# Tuning a minibinder against Arp2/3 complex subunit 3

The target is actin-related protein 2/3 complex subunit 3, from leotiomyceta.

Target sequence: MPAYHSVFLDEPNQQLIGNFALLPLRTRTRGPAQQLPALAGVTELDIEPSNESYDPLDEILSLFRANTFFRNFEIKGPADRVLIYGILYVSEALSKIKPGMSKRDAEKSVMNSALDTNFAIPGDAGFPLNQMFEPPRDRNEAEVLRQYIMQMRQELAVRLLNRVYGDASGQPSKWWLSFQKRKFMGKAL

Starting binder sequence: FSDPFKLYLAIDRTINYMRKQGFPFDAHLEFTSFIEKNLNDKSAKISIILVEQMLEYLEKKYRQ

This is the structural model for those sequences.
């Protein structure tokens, strides 16, 4: 089994909350993430990992389907925790899209969930990976982490919907829906 | 970029390529079954070369 690790493991000067890296994001959603430039001349599907605006959310989405085949993951550092959280969130978001569901209905369902602030973060009783993630040190760090994860959830939801509804049919792609029931690491958010 | 990263990216890009080229969904099912079979076979090692050979096979089968 090949061991995959985030390409962002060695990013210098990472801001951490617990052992979770607050990596820069390409997003217009307000929050604590350092902003990366908008894409110019390439699409989200064609962005190369060497691009200055390639972010951990591109990594999560481009590698989501491959990651569902590989059951073992060994965490090497904080960027791998961002990857794990993101894959689990994409799995949750994908589960809300049913066969035959219109783009409009899917957007409503997925984005309502992405905007919901009632989610667990490291340290919360409902967080599924507390043995692998350290909690924030105090309330201020918890709020920053929560806001960063809000940025992740909202941006991942938008990018996933663009991929699932990426053709002119108005129907969700079976090439994505076929991955709805695969569990990454046997966990769910 | 690491070998596992390149392999994972190759798998996802192959799925995207087949969709863009108009492959039928049966090709997708055959590809994903190939990936799962090679993970469960103790004597097999999945590699970028195997992924590329599988795509070549599917092109001959479905794109003739």
């Amino acid at each position: 089994m090949p061991a995959y690790h985030s390409v962002f493991l060695d990013e210098p000067n990472q801001q951490l909350i617990g052992n979770f890296a607050l990596l820069p994001l390409r997003t217009r959603t307000r929050g604590p993430a350092q902003q990366l430039p908008a894409l110019a001349g390439v699409t989200e599907l064609d962005i190369e990992p060497s691009n200055e605006s390639y972010d951990p959310l591109d990594e999560i989405l481009s590698l989501f389907r491959a990651n569902t085949f590989f059951r073992n993951f060994e965490i090497k550092g904080p960027a791998d925790r961002v990857l794990i959280y993101g894959i689990l969130y994409v799995s949750e978001a994908l589960s809300k899209i049913k066969p035959g569901m219109s783009k409009r209905d899917a957007e409503k369902s997925v984005m309502n969930s992405a905007l919901d602030t009632n989610f667990a973060i490291p340290g919360d009783a409902g967080f599924p990976l507390n043995q692998m993630f350290e909690p924030p040190r105090d309330r201020n760090e918890a709020e920053v982490l929560r806001q960063y994860i809000m940025q992740m959830r909202q941006e991942l939801a938008v990018r996933l919907l663009n991929r699932v509804y990426g053709d002119a049919s108005g129907q969700p792609s079976k090439w994505w829906l076929s991955f709805q029931k695969r569990k990454f690491m046997g966990k769910a958010l | 970029f690491s070998d596992p990263f390149k392999l994972y990216l190759a798998i996802d890009r192959t799925i995207n390529y087949m969709r863009k080229q108009g492959f039928p969904f049966d090709a997708h099912l055959e590809f994903t079954s190939f990936i799962e079979k090679n993970l469960n076979d103790k004597s097999a090692k999945i590699s970028i070369i195997l992924v590329e050979q599988m795509l070549e096979y599917l092109e001959k089968k479905y794109r003739q």

All structures and outcomes here are computed predictions, and none has been measured in an experiment.

1. Would the binder with tyrosine 8 changed to phenylalanine be preferred over the starting design? No, the original is predicted to bind better. In the binder's first helix, Tyr8 rests against the target's Tyr4, Ala66, Asn67 and Phe70. Phenylalanine keeps all these contacts except Asn67, suggesting that the hydroxyl suits the polar edge of this largely hydrophobic patch.

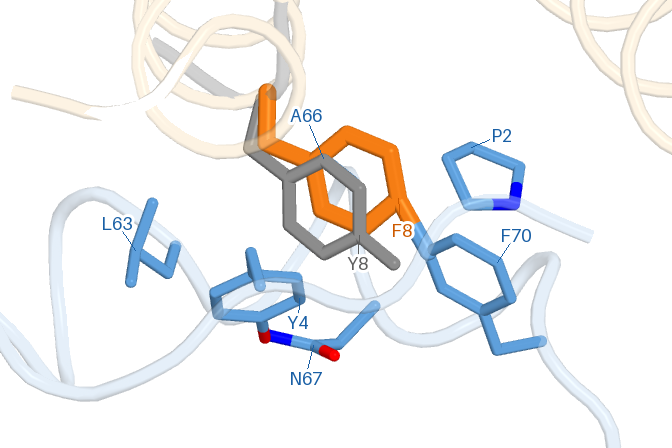
Tyrosine 8 to phenylalanine, with the old side chain gray, the new one orange, and target residues including Tyr4, Asn67 and Phe70 blue. These views use one predicted model apiece and draw its polar contacts as dashes; the text counts only contacts that most of the models share.

2. Would you expect phenylalanine 5 to isoleucine, with aspartate 12 to alanine, to destabilise the complex? Yes, the predicted destabilisation is large. In the first helix, Phe5 nestles among the target's Tyr4, Val7, Pro49 and Leu63, while binder Asp12 touches target Ser62 and forms a salt bridge with target Arg65. The variant cannot be placed reliably, and losing either the ring or the charge could be responsible.

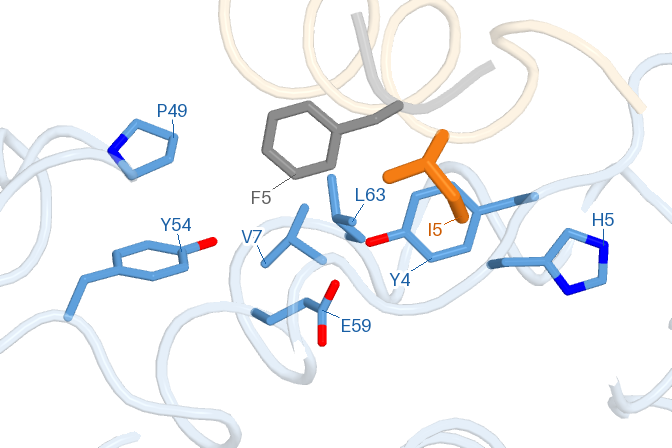
Phenylalanine 5 to isoleucine, laid onto the earlier design's pose near target Tyr4, Val7, Pro49 and Leu63.

3. Would aspartate 12 to glycine, with phenylalanine 25 to valine, make the binder better? Probably not; it looks far worse. The changes remove the partner of target Arg65 and a second-helix ring that lies against target Lys174 and Trp175. No dependable binding arrangement emerges, so the new contacts are unknown. Glycine may also loosen the first helix.

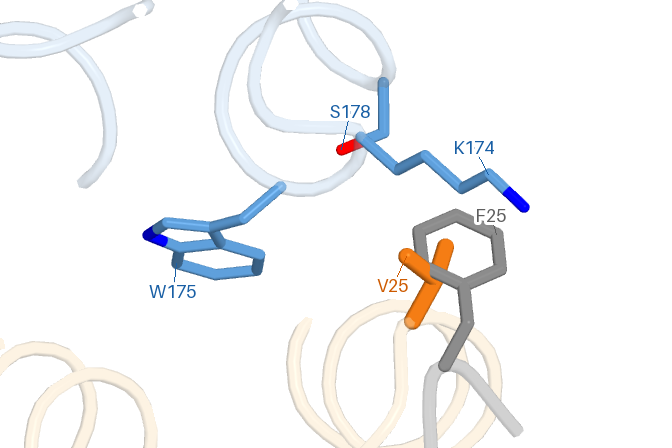
Phenylalanine 25 to valine, beside target Lys174, Trp175 and Ser178.

4. Does phenylalanine 5 to methionine, with tyrosine 8 to isoleucine, reduce the binder's predicted affinity? Yes, sharply. The binder shifts on the target: Met5 hydrogen-bonds through the backbone to target Tyr4 but leaves Val7 and Pro49, and binder Ile8 moves toward target Arg65, Trp175 and Phe179. The binder's Phe1, Pro4 and Asp12 lose contacts too. Together, the two rings probably help hold the first helix in register.

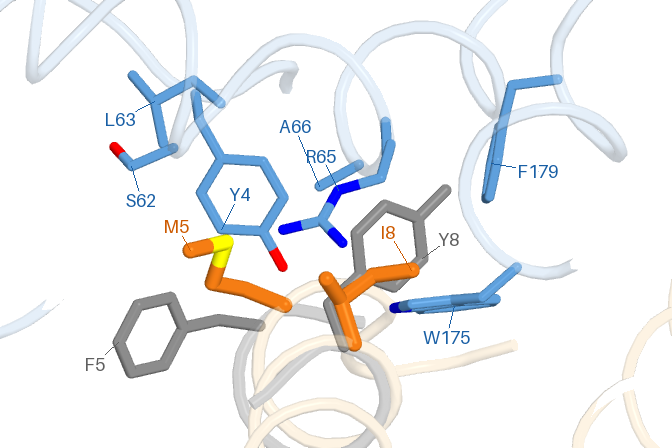
Phenylalanine 5 to methionine and tyrosine 8 to isoleucine, with the old binder laid onto the new pose near target Tyr4, Arg65 and Trp175.

5. Gain, loss or no change from lysine 20 to isoleucine? A predicted loss. Lys20, in the binder's first helix, forms a salt bridge with target Asp46, whereas isoleucine finds no lasting partner. The neighbouring bridge from binder Arg19 to target Asp167 also disappears, so the cost may come from lost charge pairing.

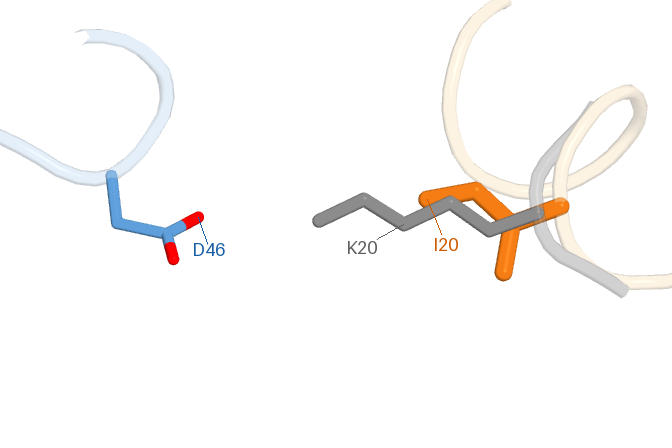
Lysine 20 to isoleucine, with target Asp46.

6. I'm curious: does proline 4 to glutamate, with isoleucine 15 to methionine, hold the target more firmly than the running best does? No, less firmly, by prediction. Binder Pro4 touches the target's Pro2, Ala3 and Tyr4, while glutamate reaches only Pro2. Further along the first helix, Met15 keeps isoleucine's contacts with target Arg65, Trp175 and Phe179. Thinner packing at position 4 is a plausible cause, though neither change is tested alone.

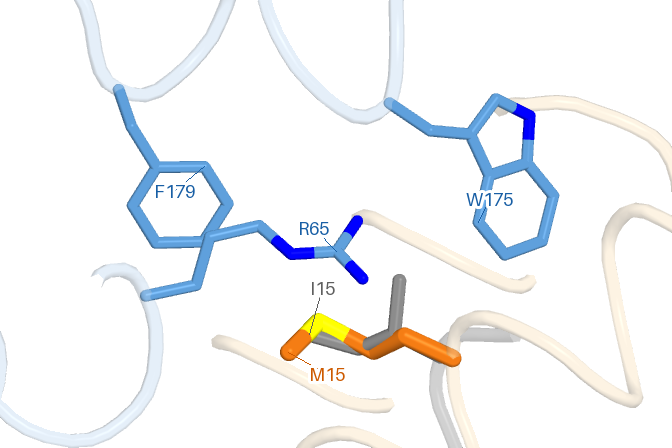
Isoleucine 15 to methionine, against target Arg65, Trp175 and Phe179.

7. Would the arginine 19 to glutamate variant be preferred over the running best? Yes, it is predicted to bind better, and it becomes the running best. This first-helix position trades a salt bridge with target Asp167 for a hydrogen bond to target Ser173, staying against Trp175. Meanwhile, contact with target Leu63 passes from binder Leu9 to Tyr8. A hydrogen-bond acceptor may suit this spot better than a long, flexible cation.

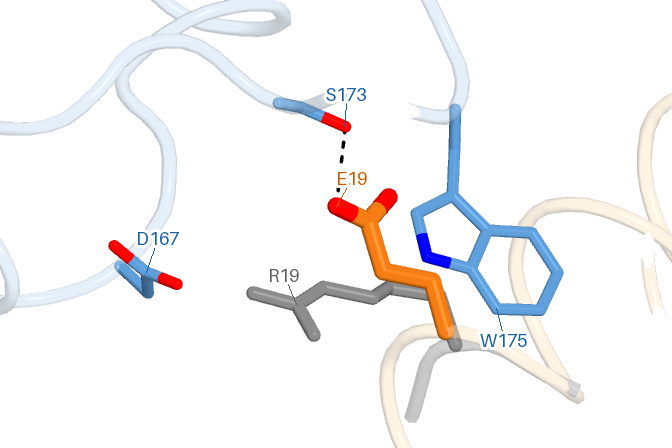
Arginine 19 to glutamate, with target Asp167, Ser173 and Trp175.

8. Would you expect histidine 28 to phenylalanine to destabilise the complex? No, predicted stability stays about the same, and the change is not kept. In the second helix, His28 lies against target Trp175 and Phe179 and hydrogen-bonds to Ser178. Phenylalanine touches all three without that bond, while binder Phe25 loses touch with target Trp175 and Ser178. Added hydrophobic surface may offset these losses.

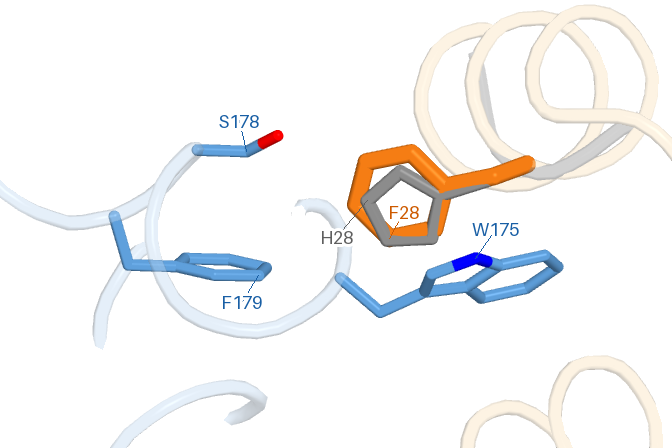
Histidine 28 to phenylalanine, beside target Trp175, Ser178 and Phe179.

9. Would proline 4 to methionine, with histidine 28 to phenylalanine, make the binder better? Probably, yes, and both changes join the running best. Binder Met4 keeps proline's contacts with target Pro2 and Tyr4 and adds Met1, while binder Phe28 sits as in trial 8. Binder Asn40 gains a hydrogen bond to the backbone of target Phe69, which binder Leu39 stops touching. Since Phe28 alone looks neutral, methionine's longer nonpolar reach probably drives the gain, perhaps with the ring's help.

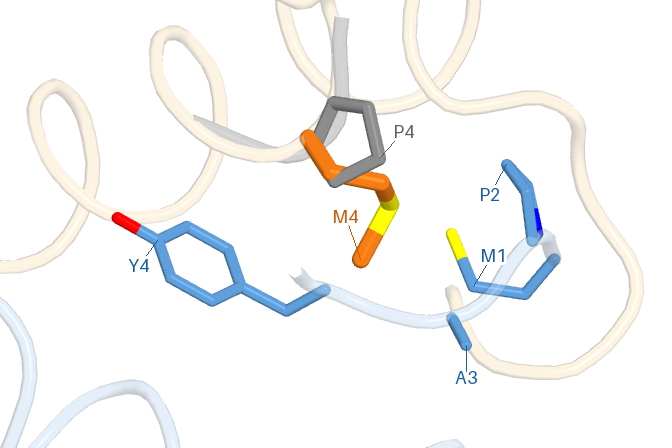
Proline 4 to methionine, with target Met1, Pro2, Ala3 and Tyr4.

10. Does glutamate 36 to aspartate, with asparagine 40 to glutamine, reduce predicted affinity? Yes, it does. In the second helix, Asp36 preserves the contact with target Phe69 and the salt bridge to Arg182. In the following binder loop, Gln40 loses the hydrogen bond to target Phe69 and settles on no other partner. Both changes preserve chemistry, so side-chain length may matter at either site.

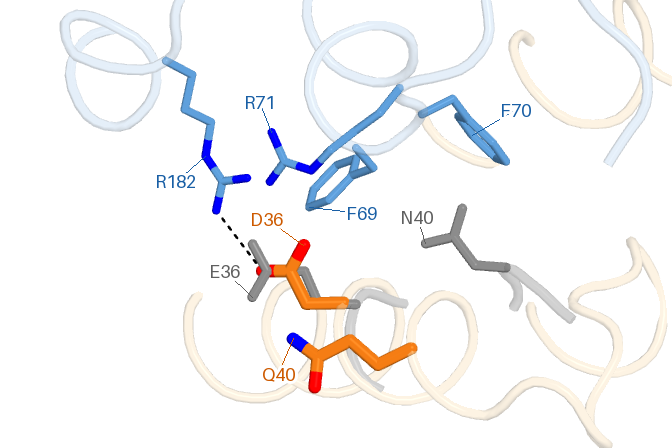
Glutamate 36 to aspartate and asparagine 40 to glutamine, near target Phe69, Phe70 and Arg182.

11. Gain, loss or no change from leucine 9 to glycine, with alanine 44 to phenylalanine? The prediction is a loss. Phe44, in the binder's third helix, makes fuller contact with target Met1 than alanine does, but binder Gly9 gives up leucine's contact with target Pro49. The salt bridge from binder Arg13 to target Glu48 goes too, as does binder Asn40's hydrogen bond. Glycine may unsettle the first helix, though the bulky ring could also contribute.

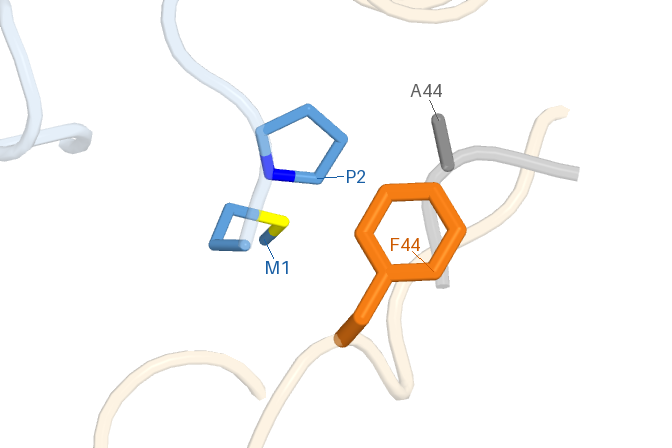
Alanine 44 to phenylalanine, with the old binder laid onto the new pose near target Met1 and Pro2.

12. I wonder, does glutamate 36 to aspartate alone leave the target more firmly bound? No, the modelled binding is less firm. Contacts with target Phe69 and Arg182 persist, but binder Asn40 loses its hydrogen bond and binder Leu7 leaves target Met1. The shorter acid may tug the binder out of position to keep its salt bridge. This change could therefore account for trial 10 by itself.

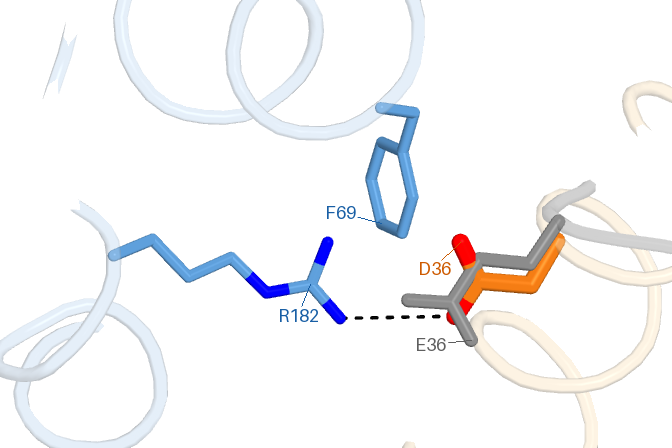
Glutamate 36 to aspartate, with target Phe69 and Arg182.

13. Would a variant combining phenylalanine 23 to tryptophan and phenylalanine 28 to tyrosine be preferred? No, the running best is predicted to bind far better. Binder loop position 23 only grazes target Trp175 with either ring. Binder Tyr28 keeps the contacts with target Trp175, Ser178 and Phe179 and even adds a hydrogen bond to Ser178. The contacts do not explain so large a drop.

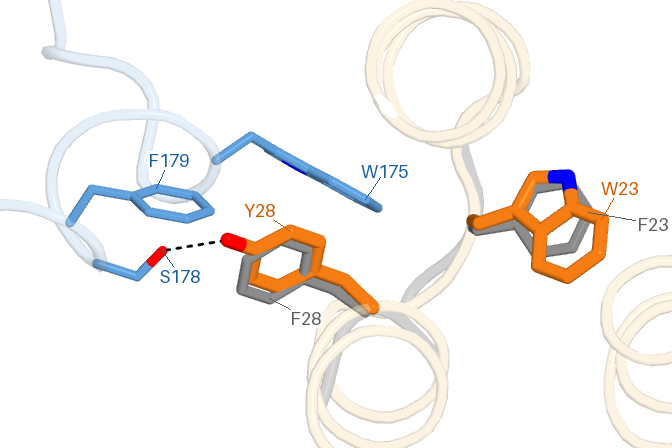
Phenylalanine 23 to tryptophan and phenylalanine 28 to tyrosine, near target Trp175, Ser178 and Phe179.

14. Would you expect alanine 44 to proline to destabilise the complex? No, computed stability is about the same, so alanine stays. Binder Ala44 just brushes target Met1, whereas proline rests against both Met1 and Pro2. Extra contact from this third-helix position seems to be worth little.

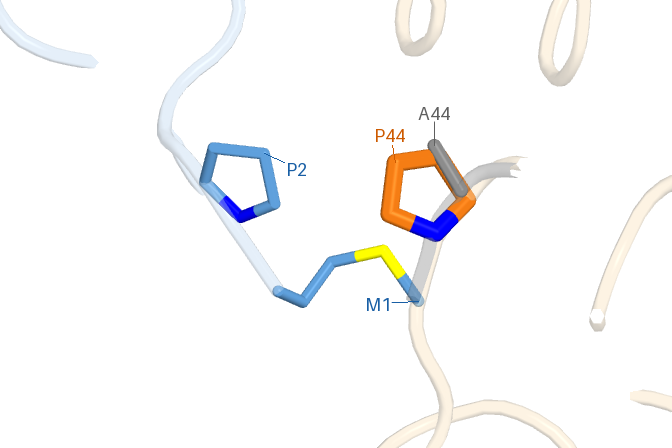
Alanine 44 to proline, beside target Met1 and Pro2.

15. Would leucine 9 to tyrosine, with aspartate 12 to serine, make the binder better? Probably not; it looks much worse. Binder Tyr9 stays against target Pro49 and adds a hydrogen bond to Glu48. Binder Ser12 bonds to the backbone of target Ser62, but the salt bridge with Arg65 is gone. The new hydrogen bonds may be poor substitutes for that charge pair.

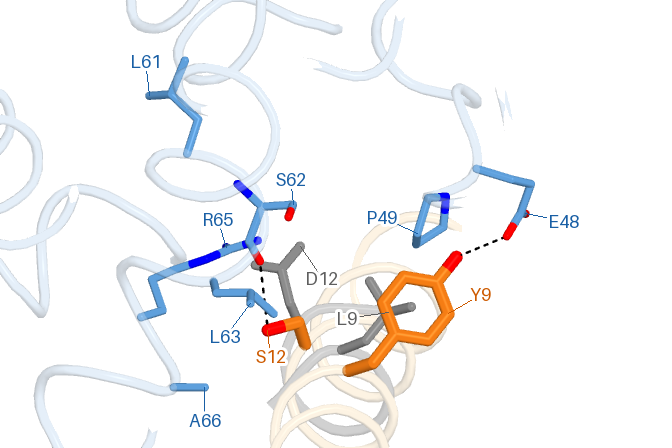
Leucine 9 to tyrosine and aspartate 12 to serine, near target Glu48, Pro49, Ser62 and Arg65.

16. Does aspartate 12 to tyrosine, with asparagine 40 to tyrosine, reduce predicted affinity? Yes, greatly. Binder Tyr12 still touches target Ser62 but cannot form the salt bridge to Arg65, which pairs with binder Glu19 instead. Binder Tyr40 lies against target Phe70 and Arg71, bonding to the backbone of Arg71 rather than Phe69. As in trials 2, 3 and 15, losing Asp12 is the leading suspect.

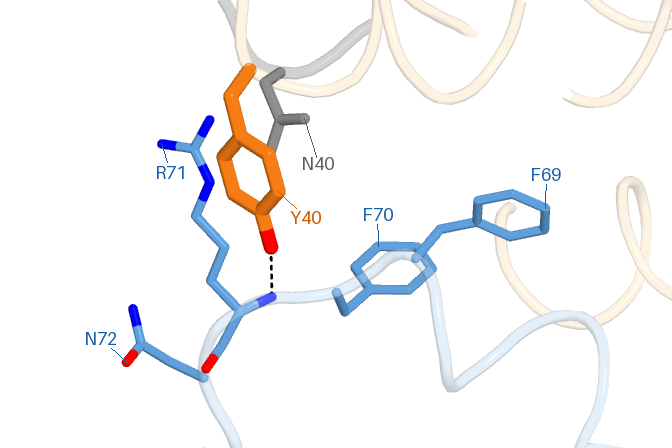
Asparagine 40 to tyrosine, with the old binder laid onto the new pose near target Phe69, Phe70 and Arg71.

17. Gain, loss or no change from phenylalanine 28 to threonine? A computed loss. The binder's ring spans target Trp175, Ser178 and Phe179, while threonine reaches only Trp175. Contacts elsewhere reshuffle, and binder Asn40 loses its hydrogen bond. Given that histidine and phenylalanine fare alike here, threonine is probably too small to cover this aromatic patch.

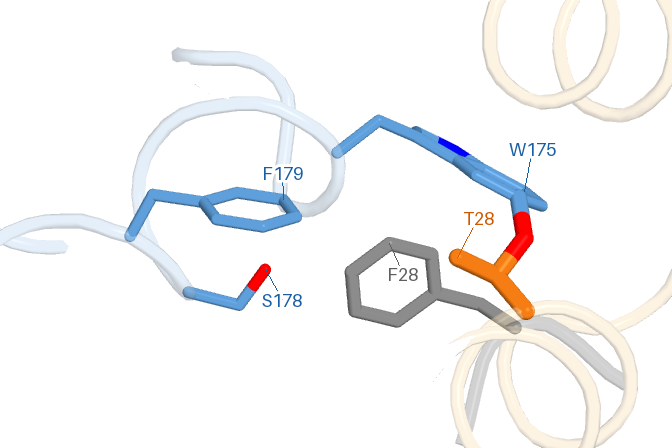
Phenylalanine 28 to threonine, with target Trp175, Ser178 and Phe179.

18. What do you think: does isoleucine 15 to leucine, with serine 47 to alanine, hold the target more firmly? Yes, the predicted hold is firmer, and both changes are kept. Binder Leu15 touches target Arg65 and Trp175 just as isoleucine does, and third-helix position 47 only skims target Met1 either way. The contacts offer no explanation. Both new residues favor helices more than those they replace, which may steady the binder's fold.

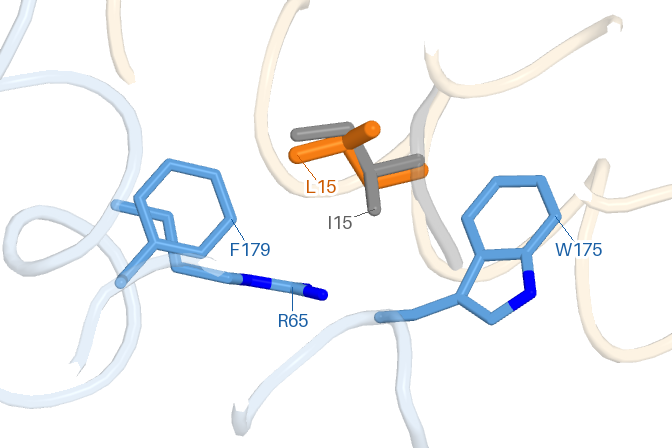
Isoleucine 15 to leucine, near target Arg65, Trp175 and Phe179.

The best design overall comes from trial 18 and is predicted to be far better than the start. It carries proline 4 to methionine, isoleucine 15 to leucine, arginine 19 to glutamate, histidine 28 to phenylalanine and serine 47 to alanine.

Final binder sequence: FSDMFKLYLAIDRTLNYMEKQGFPFDAFLEFTSFIEKNLNDKSAKIAIILVEQMLEYLEKKYRQ

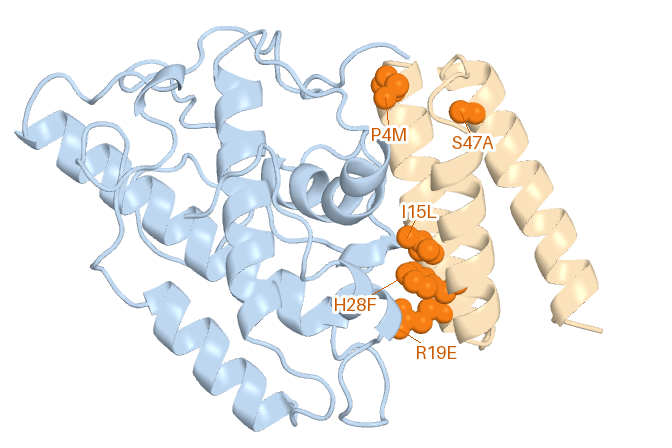
The final complex, with the target pale blue, the binder pale orange, and side chains that differ from the start as orange spheres.

So what does this target want? The predictions favor a first helix that begins with broad nonpolar packing: Met4 against the target's N-terminus, Phe5 against its Tyr4, Val7 and Pro49, and Tyr8, hydroxyl included, beside its Asn67 and Phe70. Further along, they favor Asp12 paired with target Arg65 and Glu19 bonding to target Ser173. Every trial replacing binder Phe5 or Asp12 fares far worse, though always with a second change present. Binder Leu15 and Ala47 are supported only as a pair.

Beyond that helix, the predictions favor phenylalanine or histidine at binder position 28, over target Trp175 and Phe179, and glutamate's full length at 36, facing target Arg182. Binder Asn40 supplies a hydrogen bond to the target's backbone, although its own worth is never isolated. Lysine is preferred to isoleucine at 20, even though its salt bridge is absent from the final interface.

The predictions argue against removing the acid at binder position 12, shortening the one at 36, swapping interface rings for smaller or more flexible side chains, and putting glycine in the first helix. Added contacts alone are a poor guide, since several variants gain a hydrogen bond and are still predicted to bind far worse.